# Shaping a minibinder against a bacterial GCN5-related N-acetyltransferase

How does a small protein grip a surface that mixes exposed backbone, charged side chains and nonpolar patches? Each polar group it covers loses water and needs a new partner, while nonpolar surfaces need a matching shape. That is the problem at this site on a bacterial GCN5-related N-acetyltransferase. All structures and binding outcomes here are computed, not measured.

Target sequence: MQKTFNFDSFNLSLKELDSKEDLLDDDFEFTKLEIAEFLKENLGRYGDPLEDIINSIDYAFSKDKGKGGFVLVLYNAERITGSVVVNDTGMEGYIPEHVLVYIAVDKDCRGKGIGSNLLKETISRCNGDISLHVEYDNPARKLYEKLGFKSKYAEMRYKS

Starting minibinder, 69 residues: NEYEGLSFKDIEEAFEKFLEMFKDDVEKIPEEEREKYKKNLRESIKKTIKEEGKVTYDNALVFWGELFI

A model of the two together, with the target as the first chain:
């Protein structure tokens, strides 16, 4: 797969994981749990329980019809610096093909362009439309809007 | 709004103005973490001025948003 952006100027490598077997590649030394824990720690007050994050990763690795996605991991020799989870919806048109479920950059590495380029890499790897949920008070909304996301509808949830 | 159209060629002037723009967001950050956010914002401003000769309101929106992902 051709890279659309090179993170070498940040001393970071980018790994795309499309299945659980990709976690076993010789050039990749992080576990699914380490990826989920990274996301839990770095999403802060906008995050979810660890179990939900793990479920989203498992979904991204699914081979079942209509399911799937991918996980991106930015890392160096010592630790994960960024990650993305995309889930496929199995739909198109009335519901976008992809959901950007999680994106996070190490809180000590933010503000250096890493996050916007990770988001651009995510978009480039999606074939079709992408949706996401972001809290109204989350300043990340400014970044999403600048990169072309638009909000036309309020999300409404019924909690049982 | 009063910030649209702003641009700066000076790092410290831009930094102080953008912190003013985002003061309500800063108050929501745990106090012990605020200096990390400010340092990251300043570095983004510095890089942009070096590469593009100025930093704008639109740049600030991107830099700030990146701090929360």
């Amino acid at each position: 797969m051709q890279k659309t952006f090179n993170f070498d100027s940040f001393n970071l490598s980018l790994k795309e994981l499309d299945s659980k077997e990709d976690l076993l590649d010789d050039d990749f030394e992080f576990t699914k749990l380490e990826i989920a824990e990274f996301l839990k720690e770095n999403l802060g007050r906008y995050g979810d329980p660890l179990e939900d994050i793990i479920n989203s990763i498992d979904y991204a690795f699914s081979k079942d019809k209509g399911k799937g996605g991918f996980v991106l991991v930015l890392y160096n020799a010592e630790r994960i610096t960024g990650s993305v989870v995309v889930n496929d919806t199995g739909m198109e048109g009335y519901i976008p093909e992809h959901v950007l479920v999680y994106i996070a950059v190490d809180k000590d590495c933010r503000g250096k362009g890493i996050g916007s380029n990770l988001l651009k890499e995510t978009i480039s790897r999606c074939n079709g439309d992408i949706s996401l949920h972001v809290e109204y008070d989350n300043p990340a909304r400014k970044l999403y809007e600048k990169l072309g996301f638009k909000s036309k509808y309020a999300e409404m949830r019924y909690k049982s | 709004n009063e910030y649209e159209g702003l641009s700066f060629k000076d790092i410290e002037e831009a930094f102080e103005k953008f912190l003013e723009m985002f003061k309500d967001d800063v108050e929501k950050i745990p106090e012990e973490e605020r200096e990390k956010y400010k340092k990251n914002l300043r570095e983004s401003i510095k890089k942009t001025i070096k590469e593009e000769g100025k930093v704008t309101y639109d740049n600030a929106l991107v830099f700030w948003g990146e701090l929360f992902i």

The binder's second and third helices meet the target's glycine-rich stretch from R110 to S116. Its first and third helices meet the target helix carrying P139, K142, L143 and K146. Each round alters the best design so far, called the template, and is compared with it.

## Round 1: F68I

Q: Gain, loss or no change in predicted binding from F68I?

A: Loss, so the template stays. Binder F68, in helix 3, rests against target P139 and A140. The variant cannot be placed reliably, but a smaller, branched isoleucine may cover that patch less well than a flat ring.

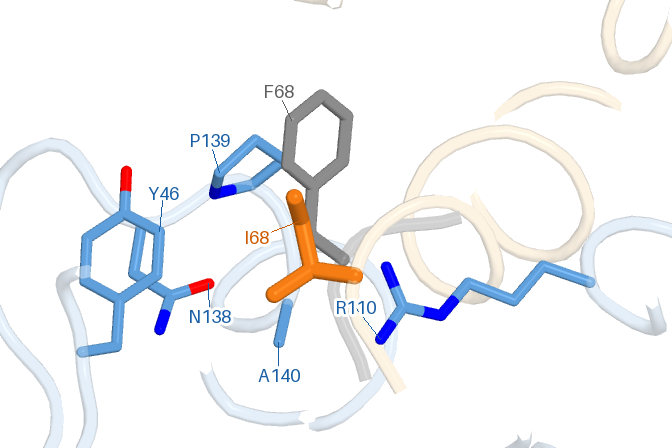
F68I near target Y46, R110, P139 and A140, with the old side chain gray, the new one orange and target residues blue. Only one of the repeated predictions is pictured each time, with dashes for its possible hydrogen bonds; the text counts only contacts that most of the models share.

## Round 2: L41F

Q: What's L41F likely to do to binding?

A: It is predicted to diminish it, and is not kept. Binder L41, in helix 2, has no consistent contact with the target, and the variant's position is uncertain. The contacts do not explain this loss.

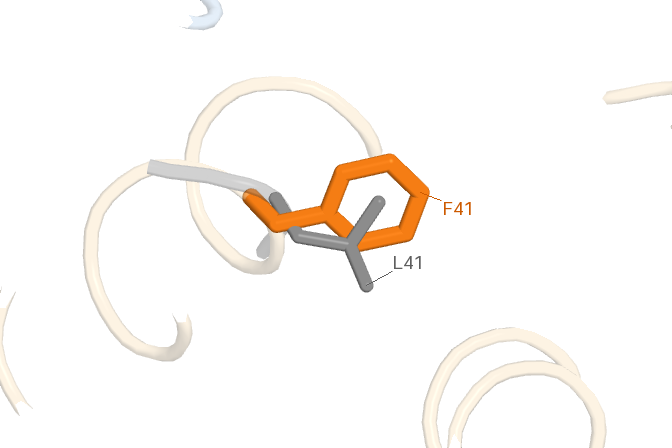
L41F laid onto the template's pose, with no target residue close enough to draw.

## Round 3: K47R

Q: True or false: K47R strengthens predicted binding.

A: False; predicted binding is essentially unchanged, and K47 stays. This helix 2 lysine only grazes target F10 and K112. Keeping a positive charge at the rim plausibly changes little, although the variant's placement is unreliable.

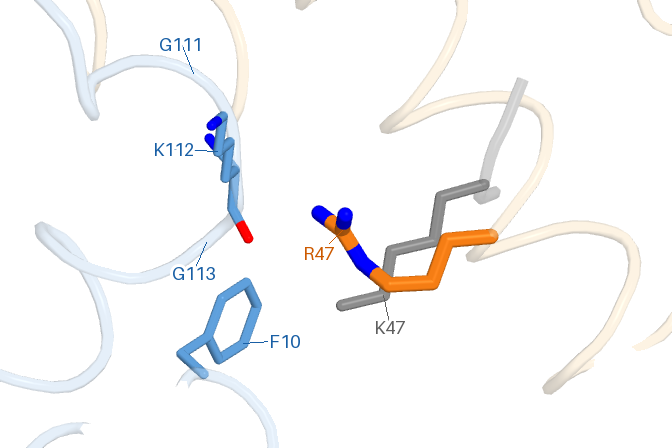
K47R beside target F10, G111, K112 and G113.

## Round 4: I69F

Q: Gain, loss or no change from I69F?

A: A predicted loss, so I69 remains. This C-terminal binder residue makes a backbone-to-backbone hydrogen bond with target V105 and nestles against target G115 and L143. A rigid ring may fit that space poorly, though no dependable pose confirms it.

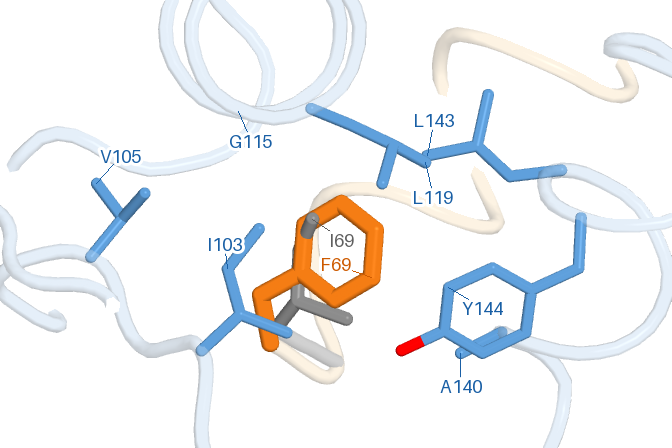
I69F among target I103, V105, G115, L143 and Y144.

## Round 5: Y37E+D58L+G65Y

Q: What's Y37E+D58L+G65Y likely to do to binding?

A: Likely diminish it, by prediction, and the template stands. D58L removes the helix 3 charge that pairs with target K146. Binder Y37 only brushes target R110, and binder G65 skims target P139, A140 and L143, where tyrosine might crowd the fit. The new contacts are uncertain, and the blame cannot be divided.

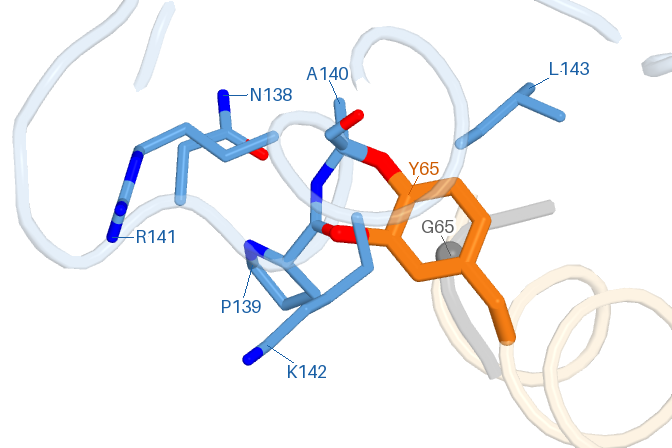
G65Y facing target P139, A140, K142 and L143.

## Round 6: K28H+G65M

Q: True or false: K28H+G65M strengthens binding in the model.

A: False; modelled binding is about the same, and neither is kept. Binder K28, in helix 1, lightly touches target R45 and D137. The variant has no trustworthy pose, but the result suggests that position 65, facing the target helix, can accept a flexible side chain, unless the two effects cancel.

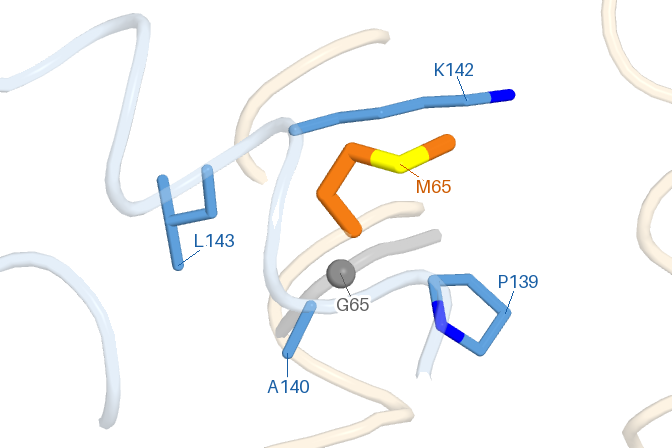
G65M facing target P139, A140, K142 and L143.

## Round 7: N40Y+E66Q+F68V

Q: Gain, loss or no change from N40Y+E66Q+F68V?

A: Loss is predicted, and all three are dropped. Binder N40 hydrogen-bonds to the backbone of target R110, and binder E66 to that of target G113 and S116. The substitutions replace the amide at 40, neutralize 66 and remove the ring at 68. Any of these could hurt, and the variant's arrangement is unresolved.

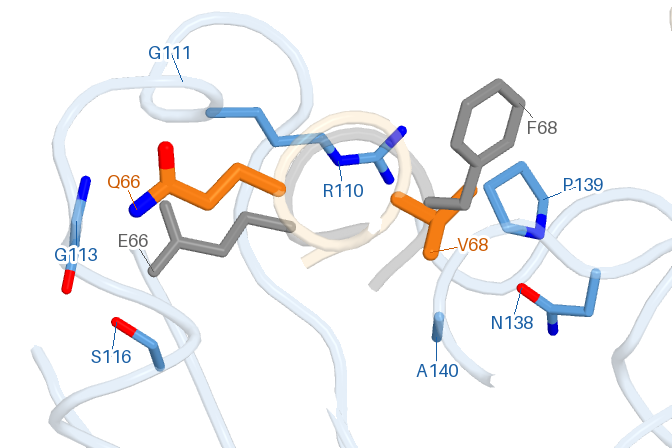
E66Q+F68V near target G113, S116, P139 and A140.

## Round 8: I11V+K36L+L41F

Q: What's I11V+K36L+L41F likely to do to binding?

A: It is predicted to enhance it greatly, and becomes the template. In helix 2, K36L trades a salt bridge with target D108 for packing against that residue. Elsewhere, binder K28 now reaches target P139 and hydrogen-bonds to the D137 backbone, while binder E33 pairs with target K107.

Positions 11 and 41 make no steady contact before or after, so they may adjust how the binder's helices sit together. No single substitution earns the credit. Since L41F alone loses ground, it either depends on its companions or is outweighed by them.

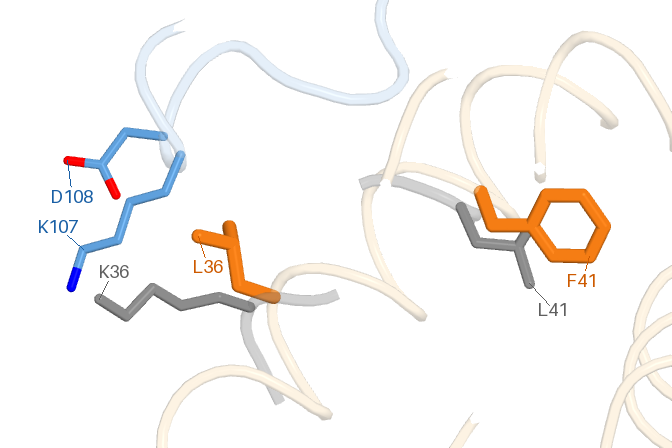
K36L+L41F with target K107 and D108.

## Round 9: I69W

Q: True or false: I69W strengthens predicted binding.

A: False; predicted binding gets much weaker, and I69 stays. Tryptophan reaches further, adding target S116, L119 and Y144 as neighbours and hydrogen-bonding to target Y144 and R110. However, the backbone bond to target V105 disappears, binder F22 and D25 lose their contacts with target K142, and binder L36 leaves target D108. The bulky ring seems to win local contact by displacing the rest of the binder.

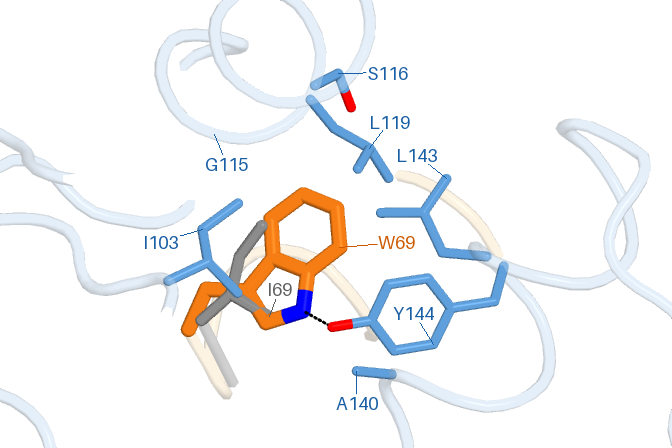
I69W among target I103, G115, L119, L143 and Y144.

## Round 10: V62I+E66D

Q: Gain, loss or no change from V62I+E66D?

A: A predicted gain, and both helix 3 substitutions join the template. I62 keeps valine's partners, target L143 and K146. D66 gives up a hydrogen bond to the target S116 side chain, but extends its backbone bonding from target G113 and S116 to G111, K112 and G115.

Glycine-rich loops often cradle anions with their backbone NH groups, and the shorter acid may sit better in this one, though its effect is not isolated. Binder Y37 also gains contacts with target K107 and R110, and binder N40 with target K112. Binder E33 loses its salt bridge, and binder L67 leaves target R110.

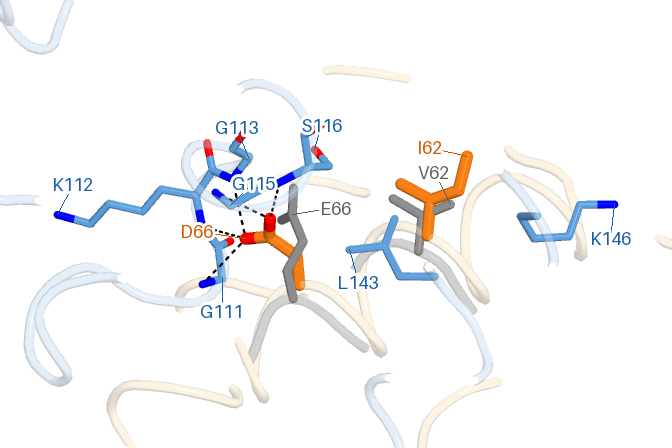
V62I+E66D with target G111, K112, G113, G115, S116, L143 and K146.

## Round 11: D58S+F68V

Q: What's D58S+F68V likely to do to binding?

A: It is expected to diminish it sharply, so the template holds. Serine cannot reproduce the salt bridge from binder D58 to target K146, and valine offers target P139 and A140 less surface than phenylalanine. Either could matter, but the variant has no reliable pose to inspect.

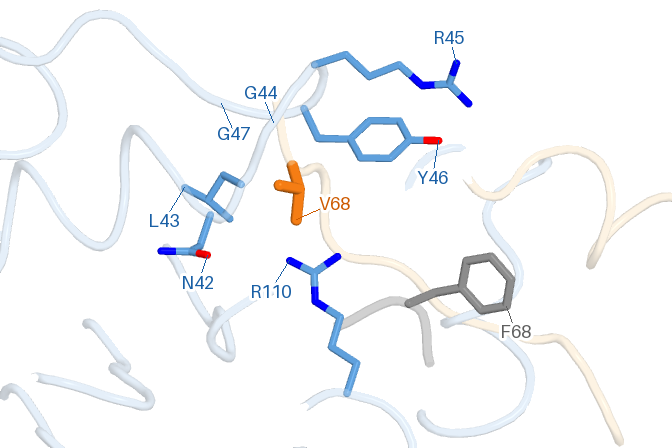
F68V laid onto the template's pose, near target L43, R45, Y46 and R110.

## Round 12: Y37F

Q: True or false: Y37F strengthens computed binding.

A: False; computed binding gets far weaker, and Y37 is retained. This helix 2 tyrosine hydrogen-bonds to the backbone of target K107 and lies against target R110. Phenylalanine lacks only the hydroxyl, yet loses the bond and scarcely reaches R110. The hydroxyl probably also holds the ring in place.

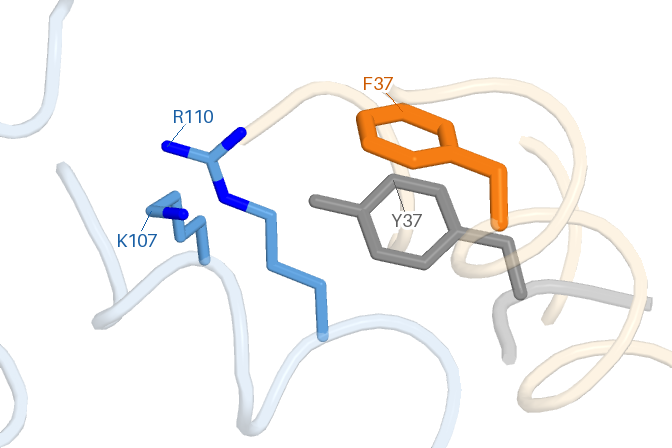
Y37F beside target K107 and R110.

## Round 13: S44L

Q: Gain, loss or no change from S44L?

A: Gain is predicted, and L44 enters the template. The helix 2 serine hydrogen-bonds to the backbone of target G111, whereas leucine lies across target G111 and K112. Glycine and the stem of lysine offer nonpolar surface, and covering it may be worth more than a hydrogen bond that water can replace.

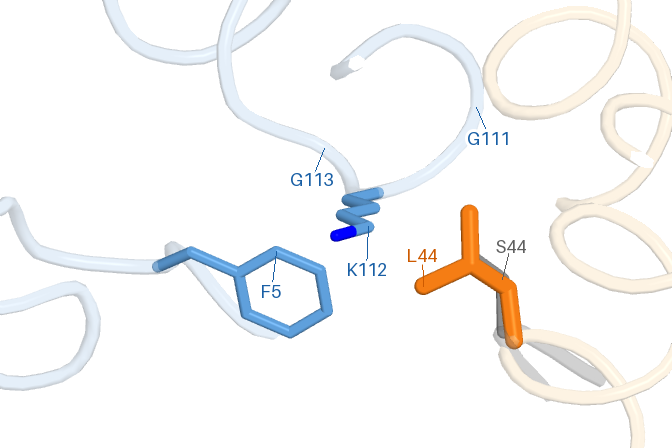
S44L near target F5, G111, K112 and G113.

## Round 14: W64I

Q: What's W64I likely to do to binding?

A: Likely enhance it, the model predicts, and I64 is carried forward. Both side chains touch target K142 from helix 3, so the contacts leave the gain unexplained. Perhaps the smaller residue lets the helix settle more easily.

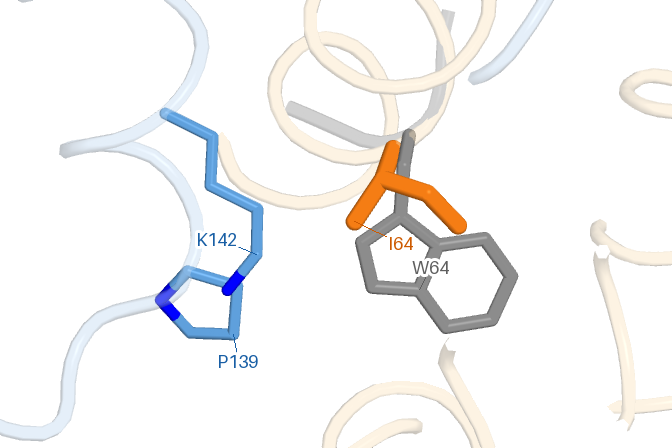
W64I beside target P139 and K142.

## Round 15: F68V+I69N

Q: True or false: F68V+I69N strengthens predicted binding.

A: False; predicted binding falls steeply, and neither is adopted. The template's two terminal residues cover target P139, A140, G115 and L143. Shrinking one and making the other polar probably spoils that nonpolar fit, although the new contacts cannot be established.

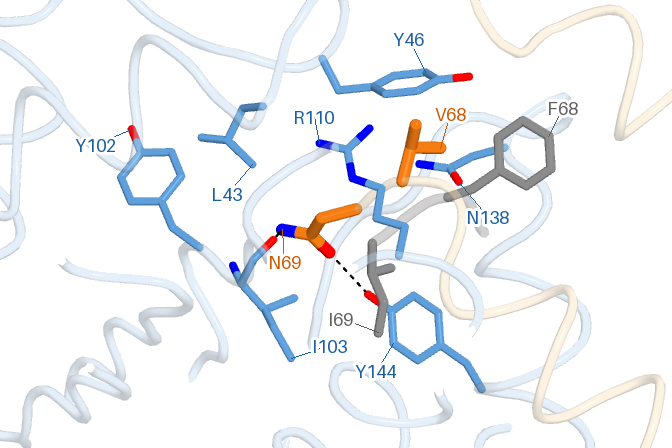
F68V+I69N near target Y46, I103, R110, N138 and Y144.

## Round 16: F22M+L44F+F68W

Q: Gain, loss or no change from F22M+L44F+F68W?

A: A large predicted loss, leaving the template unchanged. Binder F22, in helix 1, leans on target K142, while binder L44 covers the glycine-rich loop and F68 meets target P139 and A140. All three replacements remain hydrophobic, which suggests that shape matters. With the pose uncertain, none can be singled out.

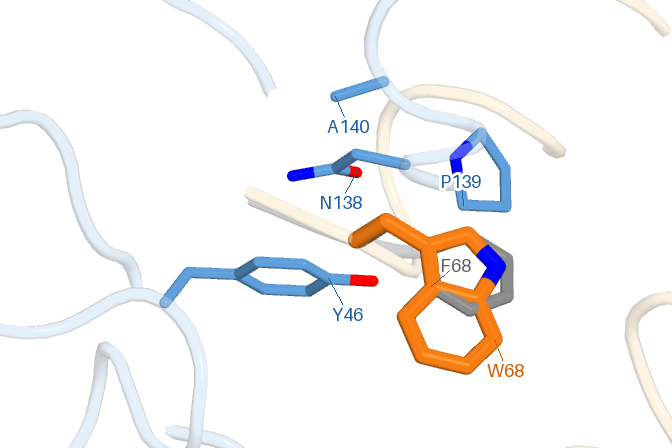
F68W near target Y46, N138, P139 and A140.

## Round 17: V26I+L44N+D58E

Q: What's V26I+L44N+D58E likely to do to binding?

A: It is predicted to diminish it, and is not kept. Binder N44 still touches target K112 but exchanges packing on target G111 for a backbone hydrogen bond, much like the earlier serine. Binder E58 touches target K146 without forming the salt bridge, and binder L61 loses contact with K146. Position 26, in helix 1, has no regular target partner, so 44 and 58 are the likelier causes.

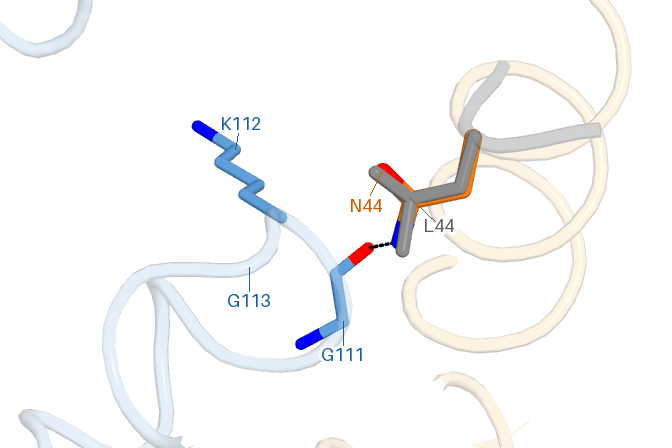
L44N beside target G111, K112 and G113.

## The resulting design

The best design is the round 14 template, carrying I11V+K36L+L41F+S44L+V62I+W64I+E66D. It is predicted to bind far better than the start, and its interface is modelled with confidence.

Final sequence: NEYEGLSFKDVEEAFEKFLEMFKDDVEKIPEEERELYKKNFRELIKKTIKEEGKVTYDNALIFIGDLFI

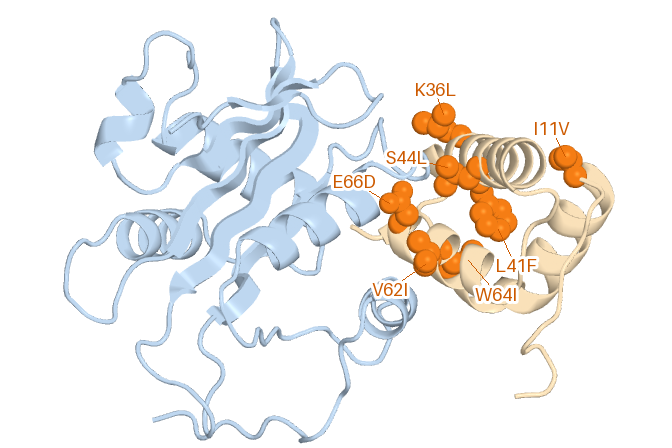
The final complex, with the target pale blue, the binder pale orange and side chains that differ from the start as orange spheres.

## What this target wants from a binder

Around the target's glycine-rich loop, the predictions favor precisely placed polar groups: a short acid at binder position 66 to meet the backbone, a tyrosine hydroxyl at 37 for the backbone of target K107, and probably an amide at 40 for that of target R110. Beside them, they favor leucine at 44 to cover target G111 and K112.

Along the target helix, they favor phenylalanine at binder position 68 against target P139 and A140, and isoleucine at 69 against target L143, with its backbone bonded to target V105. Isoleucine is also preferred to tryptophan at 64. Aspartate at 58 for target K146, isoleucine at 62 and leucine at 36 belong to the favored interface too, although they, like 40 and 66, are tested only in combinations.

The predictions argue against larger rings at 69, small branched residues at 68 and removing the hydroxyl at 37. More generally, they favor side chains that fit locally while preserving the backbone hydrogen bonds and packing of their neighbours.